Engineer: The target is a bacterial dTTP/UTP pyrophosphatase, or possibly one domain of it: MRIILASKSPRRIELLRSLGLDIEICPADVDENIDEVTEKPHEAVTLLASRKAQAIAQKLCDPAALIIAADTLVYKDKTLLGKPRDEDEAFSMLRALSGDQHSVYTGICVAYGGKFAKKAVETAVFFRNLSDDEIENYVKSGEPMDKAGAYGIQGRACLFVKGIEGDYFNVVGLPLTELFEMIKESFGISYDQMI
The starting binder is a nanobody: EVQLVESGGGLVQPGGSLRLSCAASGFSISSYNMAWFRQAPGKEREFVAESNVYGVTTYGASVVGRFTMSRDDSKNTVYLQMNSLRAEDTAVYYCAAVQYGTDWEFADYWGQGTLVTVSS
Where does it sit?

Analyst: The structures and the effects on binding are all computed predictions, with nothing measured. The site is the target strand from Lys115 to Lys119, with the preceding Gly114 and nearby helices. Numbering is sequential along each chain, without an antibody scheme.

The binder's CDR2 pairs with that strand through backbone hydrogen bonds, Thr57 to Lys118 and Tyr59 to Phe116, and Tyr54 has a backbone hydrogen bond to Lys119. Binder Val56 rests against Lys119 and Met182, and Thr58 against Lys115 and Ala117. From the framework, Phe47 meets target Lys115, Ala61 bonds to Gly114, and Val64 contacts Gln54 and Phe116.

Engineer: Each candidate is compared with the incumbent, the best design so far. What does Y100F in CDR3 do?

Analyst: It ranks about the same, so the starting design stays. Neither tyrosine nor phenylalanine keeps a steady contact here, which suggests the hydroxyl has no job at the interface.

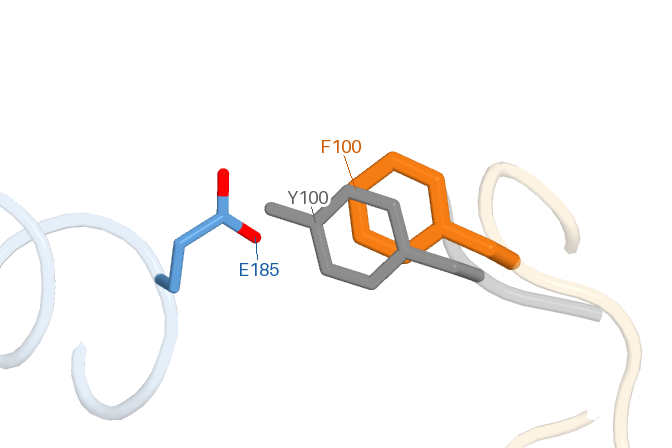
Y100F with target Glu185, showing the old side chain in gray, the new one in orange and the target in blue. The close-ups each come from a single predicted structure, whose polar contacts are dashed; the description keeps to bonds found in a majority of the models.

Engineer: And Y59H, in CDR2?

Analyst: Predicted binding is far weaker. Besides its backbone bond to Phe116, Tyr59 leans on target Lys118, whereas the histidine candidate has no reliable pose. A smaller, more polar ring may be a poor partner for the lysine's hydrocarbon stem.

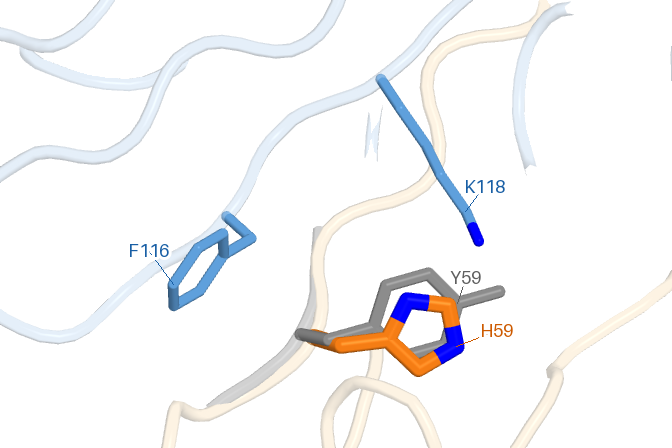
Y59H with target Phe116 and Lys118.

Engineer: What about leucine there, Y59L?

Analyst: That ranks far worse. The binder cannot be placed with confidence, so neither old contact can be confirmed. Hydrophobicity alone seems insufficient to replace the tyrosine.

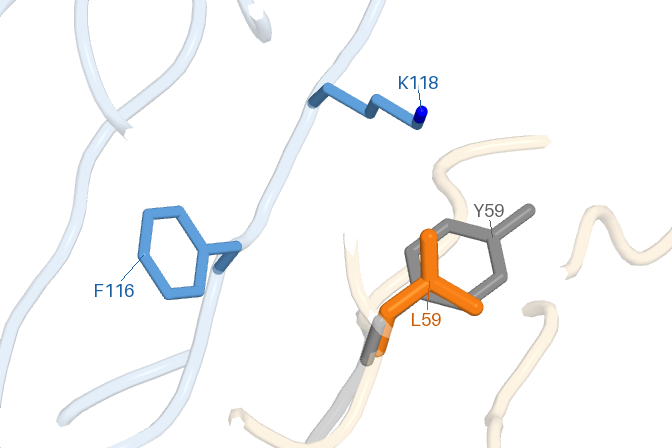
Y59L laid onto the earlier design's pose, with target Phe116 and Lys118.

Engineer: How does D103N in CDR3 fare?

Analyst: It ranks better and becomes the incumbent. The substitution removes a negative charge while keeping nearly the same shape. Neither residue touches the target steadily, so the contacts don't explain the gain.

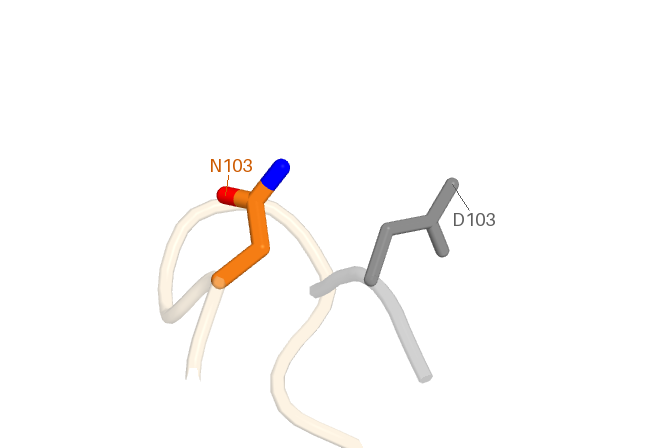
D103N, with the old binder laid onto the new pose and no target residue close enough to draw.

Engineer: With Asn103 carried forward, what does Y59V do?

Analyst: It is predicted to impair binding. Valine keeps the backbone bond to target Phe116 but loses the contact with Lys118, probably for lack of reach. Binder Thr57 now settles against that lysine, apparently without making up the loss.

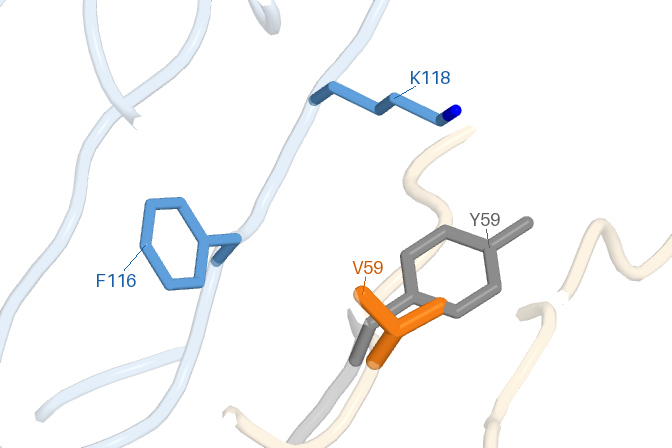
Y59V with target Phe116 and Lys118.

Engineer: How about T57Y, also in CDR2?

Analyst: This candidate ranks far worse. The backbone bond to target Lys118 survives, but neighbouring binder Val56 loses its contact with Lys119. The bulky ring may disturb how the loop lies, though that small contact change hardly explains so large a drop.

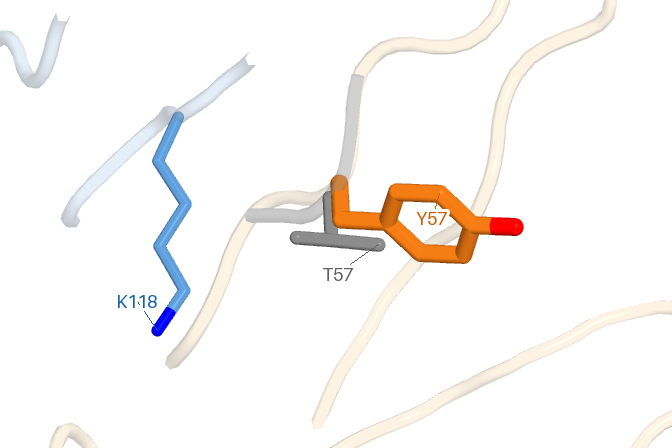
T57Y with target Lys118.

Engineer: And glutamine, T57Q?

Analyst: Predicted binding is weaker. The bond to Lys118 disappears and the pose shifts, leaving glutamine just grazing target Phe116, Ala117 and Ser186. Binder Tyr54 loses its bond to Lys119, and Val56 slides from Lys119 and Met182 to Glu185 and Ser186. A salt bridge forms between binder Glu50 and target Lys115, but seems a poor trade for the original strand pairing.

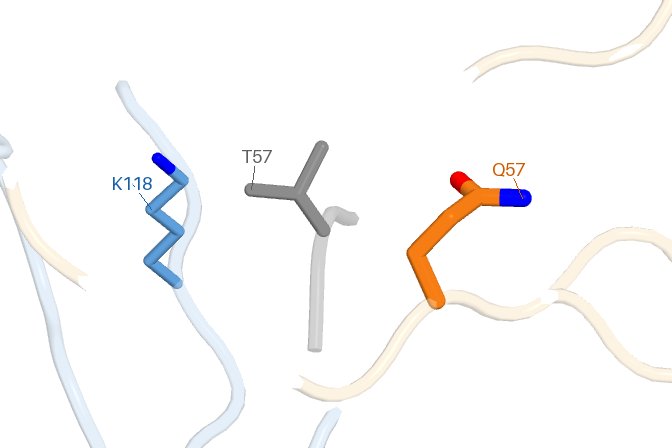
T57Q with target Lys118.

Engineer: What happens with T57D?

Analyst: It is predicted to impair binding severely. Aspartate loses the backbone bond and only brushes target Phe116, Ala117 and Lys118, with no salt bridge to the lysine. Its low preference for strands and the cost of stripping water from its charge may both contribute.

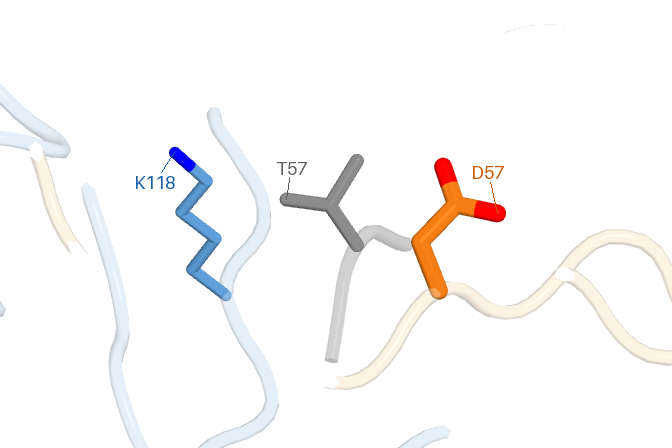
T57D with target Lys118.

Engineer: What does G55N do in the same loop?

Analyst: It ranks worse. Glycine lightly touches target Lys118 and Lys119, while asparagine holds no lasting contact. As with T57Q, binder Tyr54 loses its bond, Val56 moves to Glu185 and Ser186, and Glu50 pairs with Lys115. Glycine may permit a turn that keeps its neighbours in place.

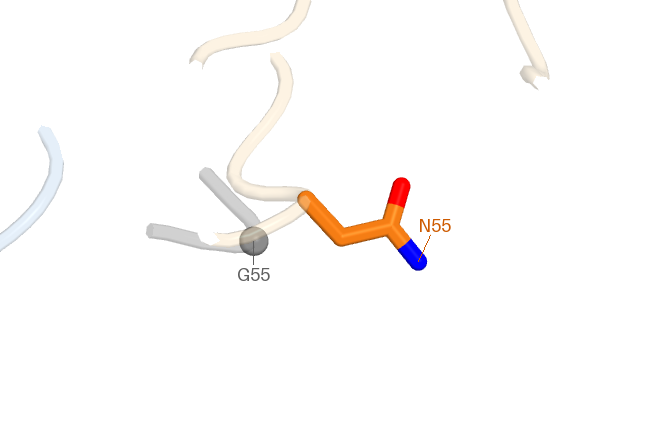
G55N, with the old binder laid onto the new pose and no target residue near enough to draw.

Engineer: And asparagine at position 59, Y59N?

Analyst: Predicted binding is much weaker. Where tyrosine engages target Phe116 and Lys118, this candidate has no trustworthy pose. A short polar amide presumably cannot supply the ring's broad surface.

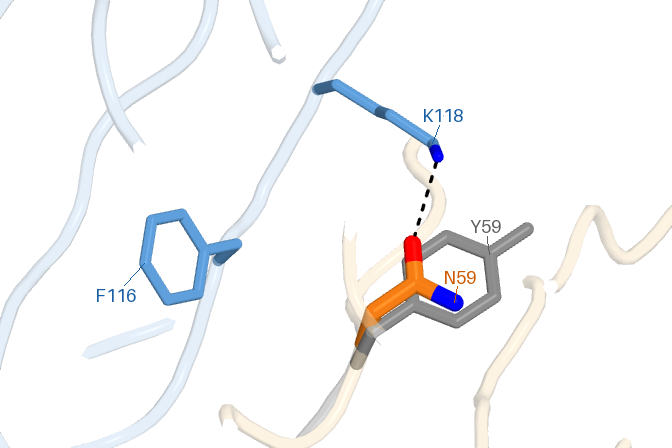
Y59N with target Phe116 and Lys118.

Engineer: Next door, what does T58V do?

Analyst: It is predicted to improve binding, and Val58 joins Asn103 in the incumbent. Both threonine and valine lie against target Lys115 and Ala117. Exchanging a hydroxyl for a methyl keeps the branched, strand-friendly shape and probably better suits the alanine and the nonpolar part of the lysine.

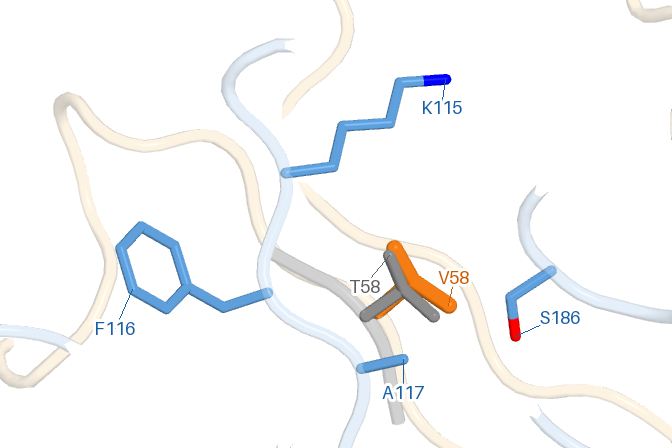
T58V with target Lys115, Phe116, Ala117 and Ser186.

Engineer: On that background, how does T57G rank?

Analyst: It ranks worse. The backbone bond to target Lys118 remains, but binder Tyr54 loses its bond to Lys119 and Val56 no longer rests on that residue. Val58 trades Ala117 for Ser186, while Ala61 gains a backbone bond to Gln54 and contact with Phe116. Glycine's flexibility may loosen this stretch of CDR2.

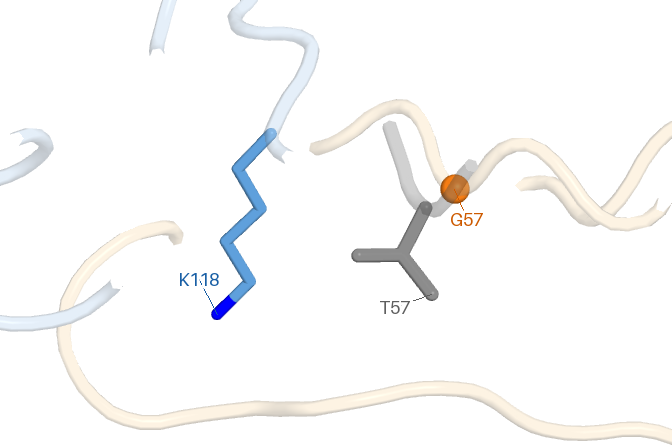
T57G with target Lys118.

Engineer: What about Y59F?

Analyst: Predicted binding is essentially unchanged, so the incumbent keeps Tyr59. Phenylalanine preserves both the bond to target Phe116 and the contact with Lys118, and binder Val64 regains a backbone bond to Gln54 seen in the starting design. This suggests that the six-membered ring matters and its hydroxyl is dispensable.

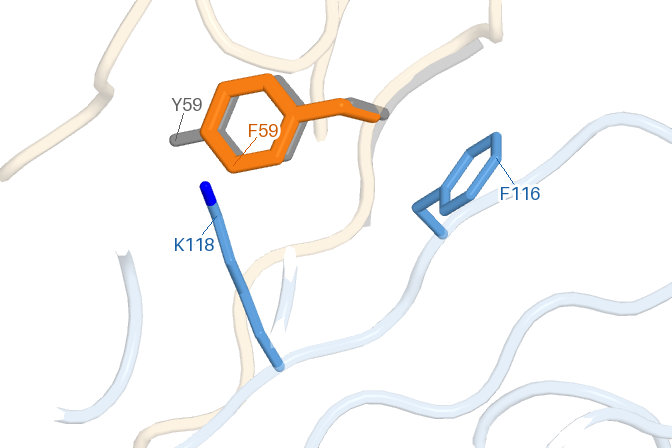
Y59F with target Phe116 and Lys118.

Engineer: And proline at 57, T57P?

Analyst: That candidate ranks far worse. The bond to target Lys118 is gone, and proline only skims Ala117 and Ser186. The pose shifts, with the same changes at binder Glu50, Tyr54 and Val56 as in T57Q. Proline has no backbone NH and restricts the chain's shape, which likely disrupts the pairing.

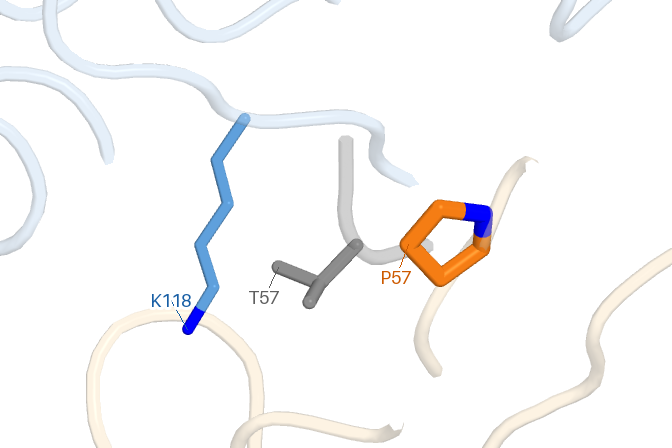
T57P with target Lys118.

Engineer: What does Y54R in CDR2 do?

Analyst: Predicted binding is far stronger, making this the incumbent. Like the tyrosine it replaces, arginine has a backbone bond to target Lys119 and lies against Glu185. It adds salt bridges to Glu178 and Glu185 on the target helix, and binder Asn52 gains a hydrogen bond to Glu185. Pairing with this acidic patch appears to outweigh having the positive Lys119 close by.

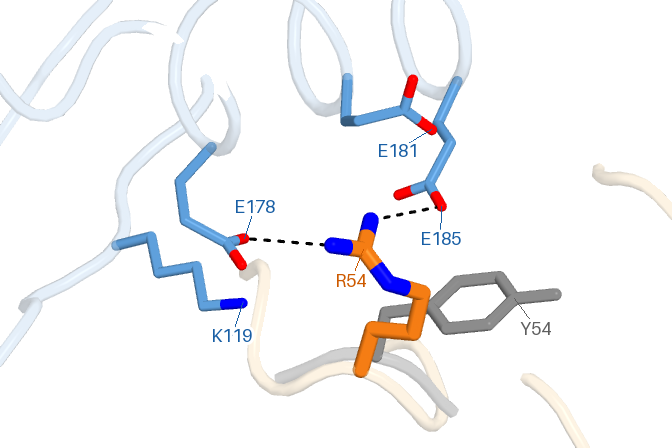
Y54R with target Lys119, Glu178, Glu181 and Glu185.

Engineer: With Arg54 in place, how does V56Y fare?

Analyst: It ranks far worse. Tyrosine retains valine's contacts with target Lys119 and Met182, reaches Glu181 and Glu185, and hydrogen-bonds to Glu178. Binder Arg54 even gains a salt bridge to Glu181, although Asn52 loses its bond to Glu185. The contacts alone don't explain the drop, but the ring may crowd the site or shield the glutamates from water.

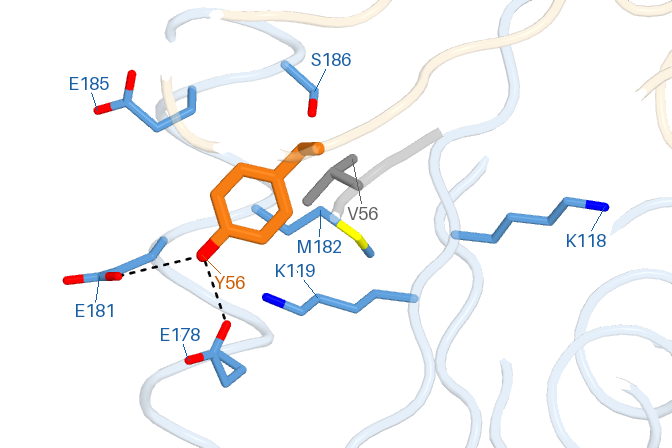
V56Y with target Lys118, Lys119, Glu178, Glu181, Met182, Glu185 and Ser186.

Engineer: And T57L?

Analyst: It ranks about level with the incumbent, so Thr57 stays. Leucine keeps the backbone bond to target Lys118, and binder Thr102 gains a hydrogen bond to the backbone of Glu185. Threonine's hydroxyl therefore seems unnecessary, at least with Arg54 present, provided the pairing and neighbouring contacts survive.

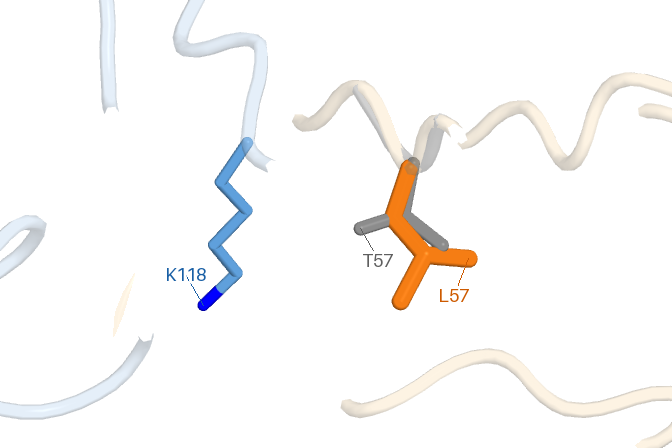
T57L with target Lys118.

Engineer: Which design is best overall?

Analyst: The one carrying D103N, T58V and Y54R, which ranks far better than the start and has a confidently predicted interface: EVQLVESGGGLVQPGGSLRLSCAASGFSISSYNMAWFRQAPGKEREFVAESNVRGVTVYGASVVGRFTMSRDDSKNTVYLQMNSLRAEDTAVYYCAAVQYGTNWEFADYWGQGTLVTVSS

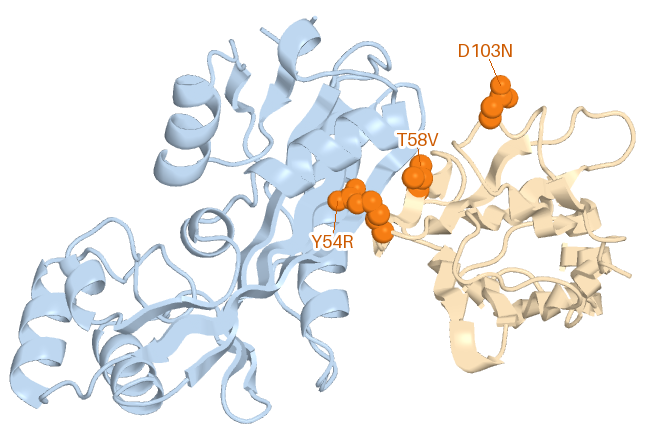
The whole final complex, with the target pale blue, the binder pale orange and the side chains changed from the start as orange spheres.

Engineer: So what does this target want from a binder?

Analyst: The predictions favor backbone pairing along the target strand and its adjoining loop, with binder positions 57, 59 and 61 bonded to Lys118, Phe116 and Gly114, and framework Phe47 and Val64 in support. They favor arginine at 54 to meet Glu178 and Glu185, compact valines at 56 and 58, and glycine over asparagine at 55. Position 59 suits tyrosine or phenylalanine against Lys118, and 57 suits threonine or leucine. Asparagine is preferred to aspartate at 103, for reasons the contacts don't reveal.

The substitutions to avoid are those that remove the six-membered ring at 59, put tyrosine at 56 or 57, or bring glycine, proline, aspartate or glutamine to 57. Extra contacts do not by themselves mean stronger predicted binding. The favored interface changes keep the strand pairing and match the chemistry beside it, nonpolar against Ala117 and positive toward the acidic helix.